# An antibody Fv against a Vibrio DUF4160 protein

This site on a DUF4160 domain-containing protein from Vibrio poses a mixed chemical problem. Its strands, helices and loops place nonpolar side chains beside acids, lysines and backbone groups, so a binder must cover greasy surface while leaving polar atoms with partners or access to water. All structures and outcomes here are predictions from a model, and none has been checked by experiment.

Target sequence: MITVHREYLLVHRGNRDHAHVKVNPVGHIDIELNSCEACYHSAFEDVHFEKTGQKTKLTGNHHSSSPWQVMLSDNDAKELNHLIKEANEEYEALMRDL

Starting Fv: VH: EVQLVQSGAEVKKPGESLKISCKGSGYIFTVFYVGWVRQMPGKGLEWMGMIFPADSFTRYSPSFQGQVTISADKSITTAYLQWSSLKASDTAMYYCARVDVRIFRFAMDPWGQGTLVTVSS VL: DIVMTQTPLSSPVTLGQPASISCRSSQSLLFLTDLEALSWLQQRPGQPPRLLIYKASNRASGVPDRFSGSGAGTDFTLKISRVEAEDVGVYYCMQILDAPWTFGGGTKVEIK

Here is the predicted structure of the unmutated complex.
Amino acid sequence: MITVHREYLLVHRGNRDHAHVKVNPVGHIDIELNSCEACYHSAFEDVHFEKTGQKTKLTGNHHSSSPWQVMLSDNDAKELNHLIKEANEEYEALMRDL
Amino acid sequence: EVQLVQSGAEVKKPGESLKISCKGSGYIFTVFYVGWVRQMPGKGLEWMGMIFPADSFTRYSPSFQGQVTISADKSITTAYLQWSSLKASDTAMYYCARVDVRIFRFAMDPWGQGTLVTVSS
Amino acid sequence: DIVMTQTPLSSPVTLGQPASISCRSSQSLLFLTDLEALSWLQQRPGQPPRLLIYKASNRASGVPDRFSGSGAGTDFTLKISRVEAEDVGVYYCMQILDAPWTFGGGTKVEIK
Repeated sequence: MITVHREYLLVHRGNRDHAHVKVNPVGHIDIELNSCEACYHSAFEDVHFEKTGQKTKLTGNHHSSSPWQVMLSDNDAKELNHLIKEANEEYEALMRDL
Repeated sequence: EVQLVQSGAEVKKPGESLKISCKGSGYIFTVFYVGWVRQMPGKGLEWMGMIFPADSFTRYSPSFQGQVTISADKSITTAYLQWSSLKASDTAMYYCARVDVRIFRFAMDPWGQGTLVTVSS
Repeated sequence: DIVMTQTPLSSPVTLGQPASISCRSSQSLLFLTDLEALSWLQQRPGQPPRLLIYKASNRASGVPDRFSGSGAGTDFTLKISRVEAEDVGVYYCMQILDAPWTFGGGTKVEIK
């Protein structure tokens, strides 16, 4: 089980902004904006996906009253959802058999 | 326990203003939309709109745009539904519900107990 | 707007017999390749709506296993394998894929 890394274009702020997303196989994601290491962190079950036109808004909490938000293309959101679900299913299957 | 507790029943006359409340507890209030749903007597459910308390972003159903105001006070974990001038046709049960768009849930849950609003002369 | 069409409008059933409720959406409710943004709600007489099924087929906590949801895309079904007296009420499907969120017209389940 290996942490998966992806670079996604943030679509609500023009083409200059990117996010580095880490999908950790033990149940969480990290989102690093440009030069900010470990800016956002959320467990898989705390990540929100909201359809907004042809984009997807991701939202999560980070210990504060101010949740983080990033806007992804629908295709990138589909990939991220797949990665999260695949990691979560493998982890749950492993824990169930132990 | 995640709960939404609504303000009590209201009896009003046409033209009066009204603000009803929905207080959330047991969860992080600011990271979930709070939705409002109308149920007219003997009828089904109608989504009125929702608010994201962290930034007060509000989305209305076209049928209710300009008819009501949805707001929230995150310091007391409370959402509001407000009329500036009630009509008899506003007589209905009003529910709040938490909108959960996490991929492992994706539902409106829980629901408040409802606030009956009666508008009559 | 996504239109939700629910049938039948009324489902009188004998205690212990099955009930089946159909919901059809005017467009696919599929999100993110594998997420069906379809829920089933139960409203018992005089009570608020209660979540029964989320993402088309997942039972909410505390919901008996006699309730099951199935379907994908535009066609969904709620089944009650053996109707009990406490199952009397109105059942709604709803979508939360694209705002405005919309509900089916409701199906009244009652004991005959």

Binder residues carry HC (heavy chain) or LC (light chain), and unprefixed residues belong to the target. Numbering is sequential along each chain. Each mutant is built on the running best and compared with it.

## The F49 strand and its surroundings

HC F106 only grazes F49. What does HC F106→Y do?

Prediction: The mutant scores above the start and becomes the running best. The tyrosine hydrogen-bonds to the backbone of F49, which probably outweighs the loss of a bond between HC R102 and the E45 backbone.

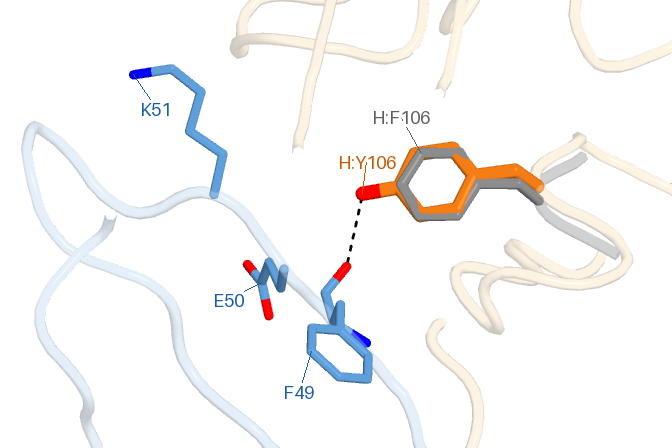
HC F106→Y beside F49, E50 and K51, with the old side chain gray, the new one orange and target residues blue. Only one of the repeated predictions is pictured each time, with dashes for its possible hydrogen bonds; the text follows the consensus of the predictions, so the two can differ.

HC D55 brushes Q69, while HC I103 rests against F49 and K85. How do HC D55→L and HC I103→S fare together?

Prediction: They score far below the running best. The leucine meets Q69, and the serine keeps contact with F49 and hydrogen-bonds to N81. Lost nonpolar bulk at HC 103 is a plausible cause, though neither substitution is isolated.

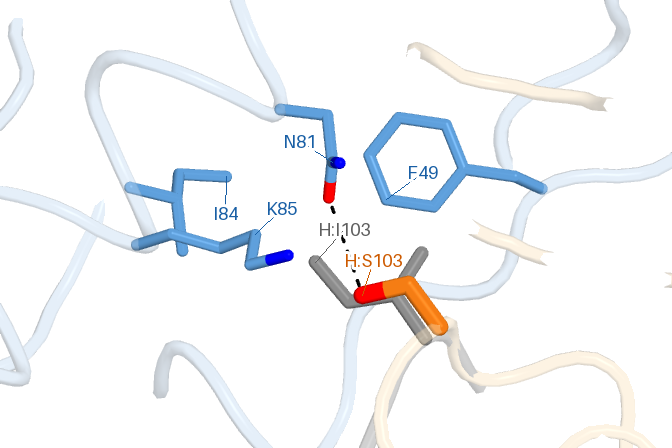
HC I103→S among F49, N81, I84 and K85.

HC F52 lies against T59 and P67. What follows from HC F52→V?

Prediction: It scores far below the running best, and the complex cannot be modelled reliably. Valine is probably too short to cover the surface that the ring reaches.

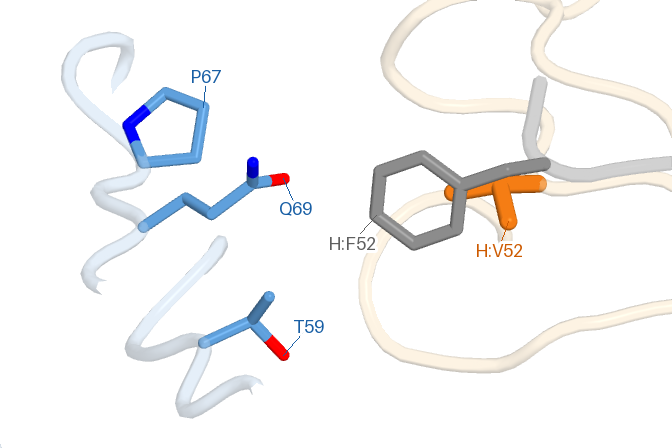
HC F52→V near T59, P67 and Q69.

HC T30 skims P67. LC L32 contacts F49, A77, K78 and N81, and its backbone hydrogen-bonds to N81. What about HC T30→A with LC L32→G?

Prediction: The pair scores far below the running best, with no dependable binding geometry. Removing a leucine that spans strand and helix seems the likelier cause, but the alanine may contribute.

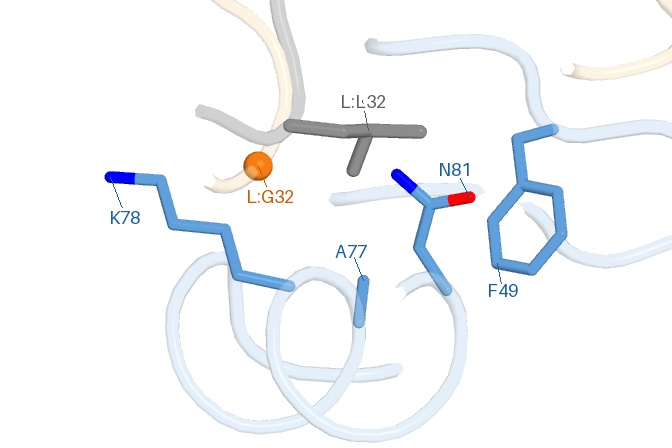
LC L32→G with F49, A77, K78 and N81.

## H48, E50 and the neighboring K57

HC V101 touches H48 and F49 and shares a backbone hydrogen bond with F49. Where does HC V101→F land?

Prediction: It scores above the running best and is carried forward. The backbone bond stays, and the ring lies against H48 and E50, suggesting that longer reach along the strand helps.

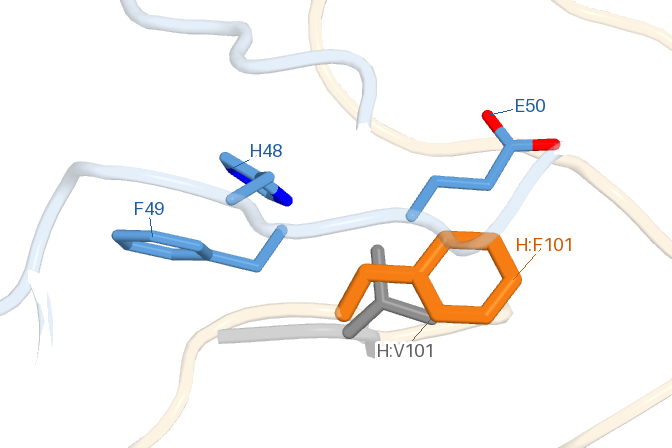
HC V101→F beside H48, F49 and E50.

HC F101 now covers H48 and E50, while LC D34 hydrogen-bonds to N81 and forms a salt bridge with K85. What do HC F101→M and LC D34→Q do?

Prediction: This mutant scores below the running best. Methionine keeps the backbone bond and E50 contact but leaves H48, and neutral glutamine gives up both polar interactions. Either loss could be responsible.

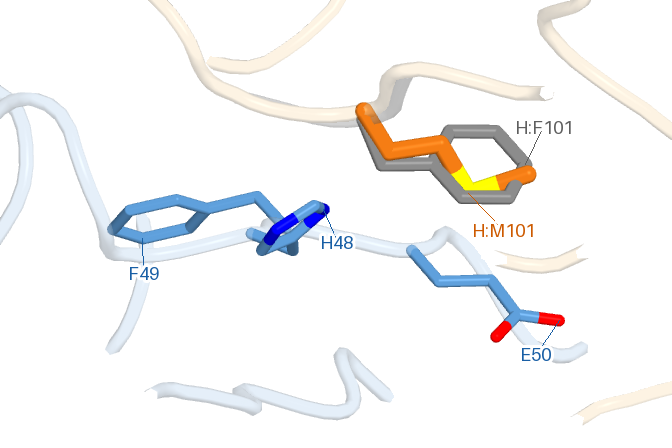
HC F101→M beside H48, F49 and E50.

HC I28 leans on N61, and HC F101 on H48 and E50. How does HC I28→K with HC F101→G compare?

Prediction: It scores far below the running best, although the lysine pairs with D46 and the glycine backbone bonds to H48 and F49. Glycine removes side-chain packing and may loosen the loop, but the lysine's share is unknown.

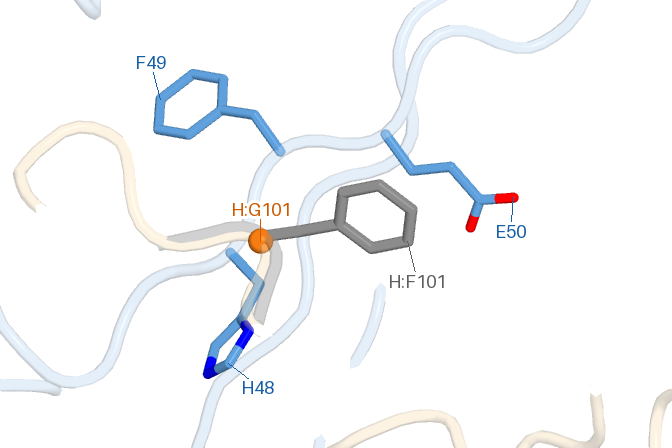
HC F101→G beside H48, F49 and E50.

Neither HC F57 nor LC W101 touches the target consistently. What happens with HC F57→D and LC W101→Y?

Prediction: Together they score above the running best, and both are kept. The aspartate forms a salt bridge with target K57, while the tyrosine just reaches E50. HC R59 pairs with E50 but also sits near K57, so an acid may ease the repulsion between these positive groups. Neither substitution can take sole credit.

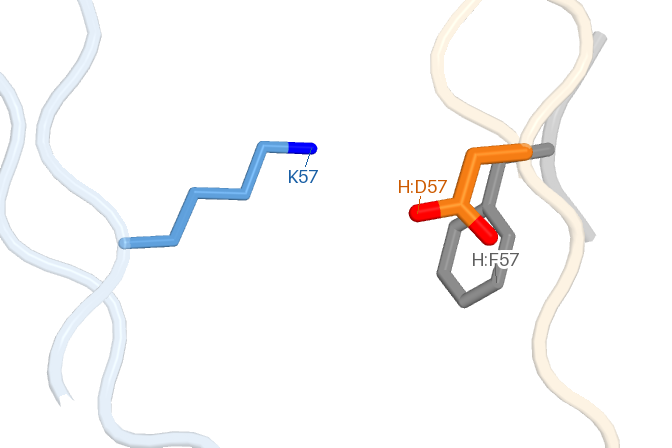
HC F57→D with target K57.

HC Y33 lies against E50 and hydrogen-bonds to E50 and K57. HC Y106 rests on F49 and bonds to its backbone. What comes of HC Y33→P with HC Y106→Q?

Prediction: The combination scores far below the running best. Glutamine keeps the bond to F49 without the packing, proline makes no lasting contact, and nearby binder residues leave S65 and P67. Loss of either ring, or backbone distortion by proline, could explain it.

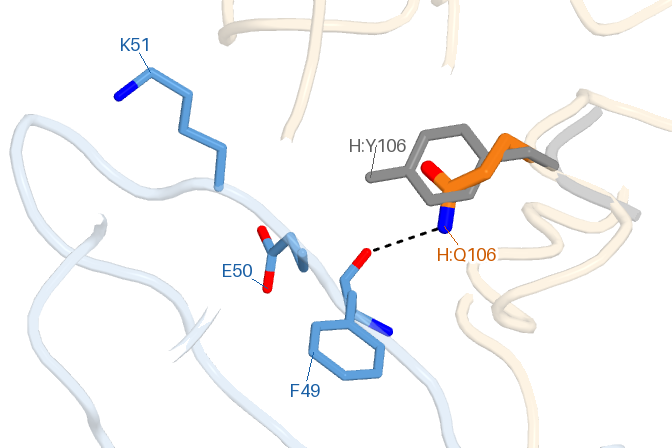
HC Y106→Q beside F49, E50 and K51.

HC R102 lies along D46 and H48. How does HC R102→L fare?

Prediction: Leucine scores below the running best. It keeps both contacts and adds V47, so packing does not explain the result. A positive charge may suit the acidic surroundings of E45 and D46.

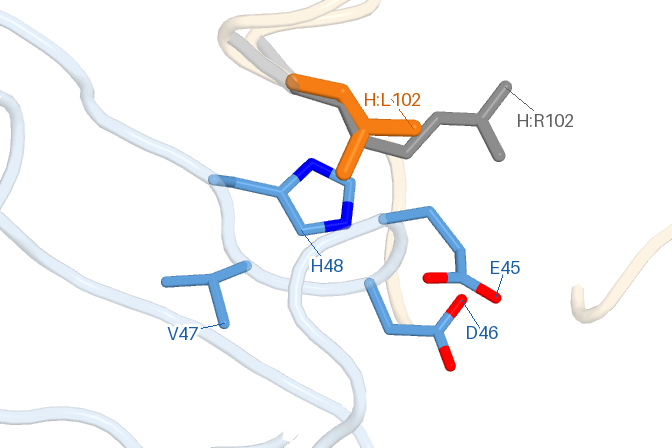
HC R102→L with E45, D46, V47 and H48.

The hydroxyl of HC Y33 bonds to E50 and K57. What does HC Y33→F do?

Prediction: It scores about level with the running best, which stays unchanged. Both bonds vanish while the ring remains against E50. The bonds may do little more than replace those these groups would make with water.

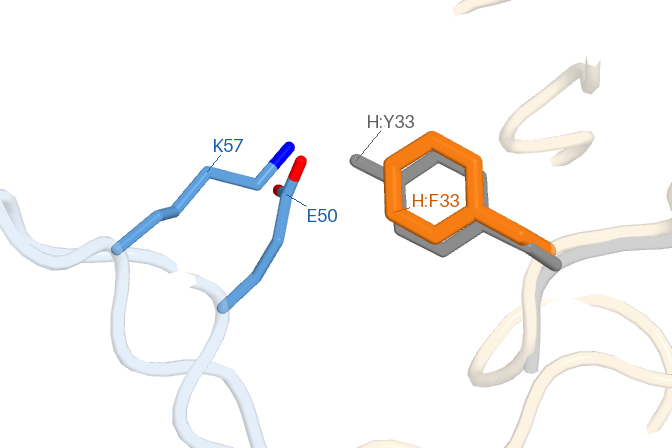
HC Y33→F near E50 and K57.

HC F32 sits against H48. What about HC F32→L?

Prediction: The mutant roughly ties with the running best and is not adopted. Leucine also contacts H48, so an aromatic ring appears unnecessary here.

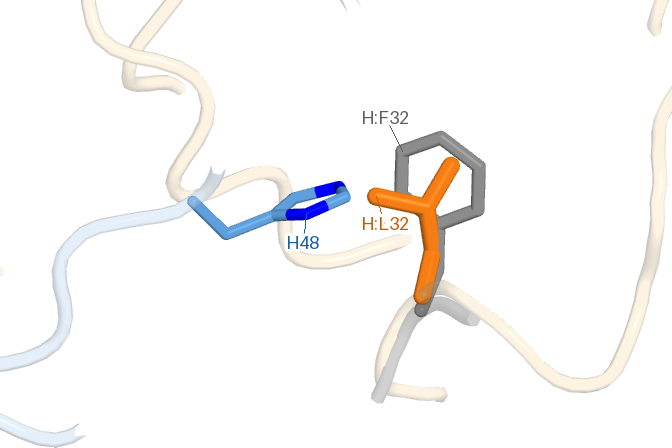
HC F32→L beside H48.

In the running best, HC F101 touches E50 and bonds backbone to backbone with F49. Where does HC F101→L land?

Prediction: The two score about alike, and phenylalanine stays. Leucine preserves both interactions, suggesting that reach matters more than aromaticity.

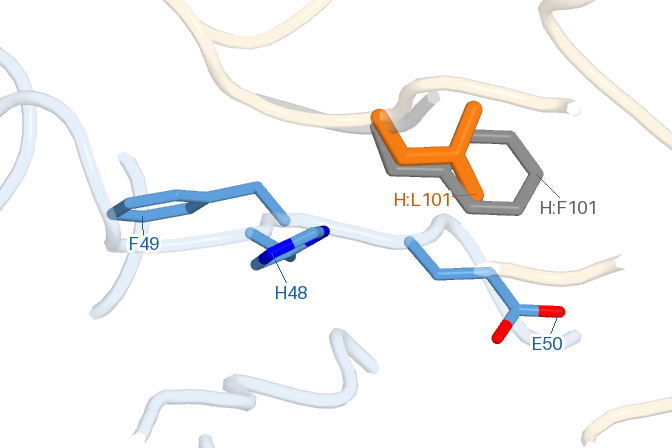
HC F101→L beside H48, F49 and E50.

## The helical face

HC F104 spreads over F44, E45, I84, K85 and N88. What follows from HC F104→G?

Prediction: Glycine scores about even with the running best and is not carried forward. It has no persistent target contact, so the ring's broad footprint is a poor guide to its worth.

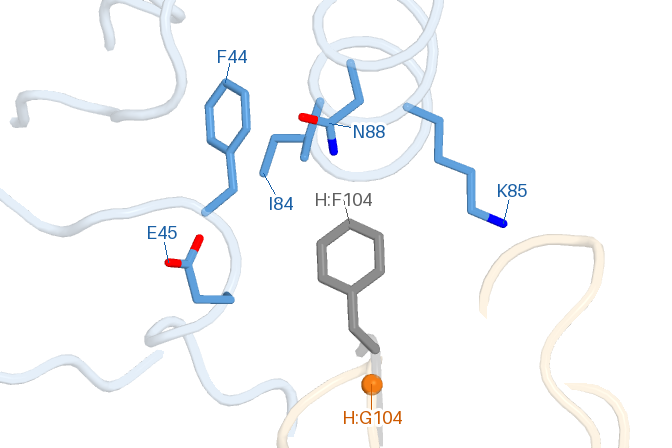
HC F104→G with F44, E45, I84, K85 and N88.

LC L32 fits among F49, A77, K78 and N81, with a backbone bond to N81. How does LC L32→I compare?

Prediction: The isomer scores below the running best. It touches only K78 and N81 and loses the backbone bond, while LC D34 also loses its bond to N81. Branching closer to the backbone probably fits this space less well.

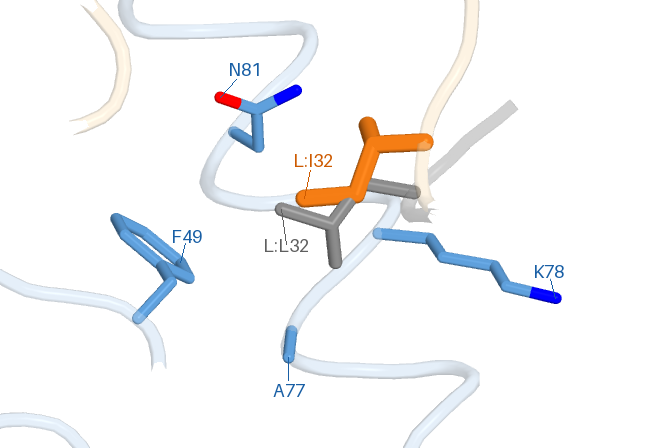
LC L32→I with F49, A77, K78 and N81.

The contacts of HC F104 include nonpolar F44 and I84 and charged E45 and K85. What does HC F104→K do?

Prediction: It scores on a par with the running best, which is retained. Lysine finds no steady partner. As with glycine, this suggests that the side chain here contributes little overall.

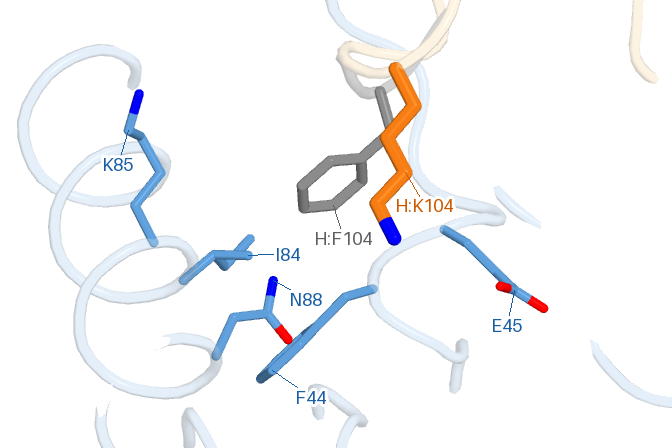
HC F104→K with F44, E45, I84, K85 and N88.

HC I103 rests against F49 and K85. What happens with HC I103→N?

Prediction: Asparagine scores far below the running best, and the binder cannot be placed with confidence. It is similar in size to isoleucine but polar, which points to a need for nonpolar packing and agrees with the earlier serine-containing mutant.

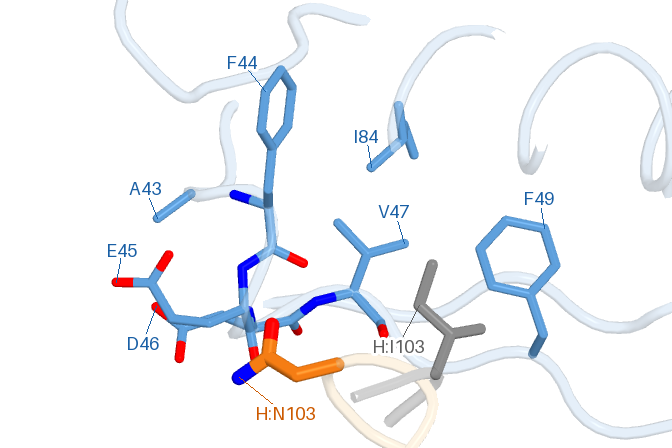
HC I103→N laid onto the earlier design's pose, near F44, V47, F49 and I84.

## The whole interface

The overall best carries HC F57→D, HC V101→F, HC F106→Y and LC W101→Y. It scores far above the start, and its interface is confidently modelled.

Final Fv: VH: EVQLVQSGAEVKKPGESLKISCKGSGYIFTVFYVGWVRQMPGKGLEWMGMIFPADSDTRYSPSFQGQVTISADKSITTAYLQWSSLKASDTAMYYCARVDFRIFRYAMDPWGQGTLVTVSS VL: DIVMTQTPLSSPVTLGQPASISCRSSQSLLFLTDLEALSWLQQRPGQPPRLLIYKASNRASGVPDRFSGSGAGTDFTLKISRVEAEDVGVYYCMQILDAPYTFGGGTKVEIK

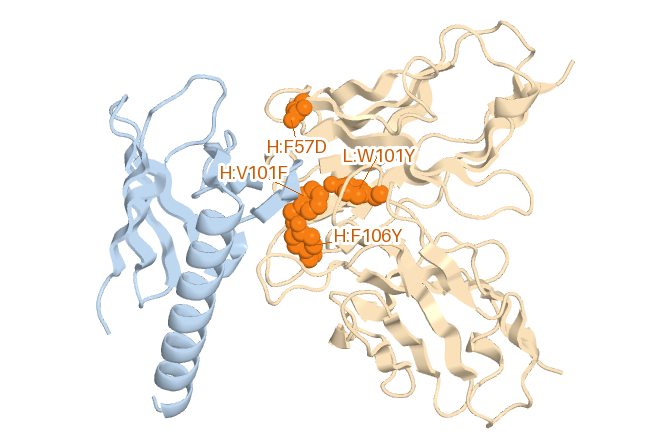
The final complex, with the target pale blue, the binder pale orange and side chains that differ from the start as orange spheres.

The predictions favor well-fitted nonpolar side chains around F49, namely isoleucine at HC 103 and leucine at LC 32, along with phenylalanine at HC 52 against P67. Along the strand, they favor phenylalanine or leucine at HC 101 and a tyrosine at HC 106 that bonds to the target backbone. Arginine is preferred to leucine at HC 102. Acids at HC 57 and LC 34, facing target lysines, and a ring at HC 33 also look useful, though that evidence comes from paired substitutions.

HC 104 tolerates very different residues, HC 32 accepts leucine, and HC 33 can spare its hydroxyl. The changes to avoid for predicted binding are polar residues at HC 103, shrinking HC 52 to valine, reshaping LC 32 and, less certainly, glycine at HC 101 or proline at HC 33.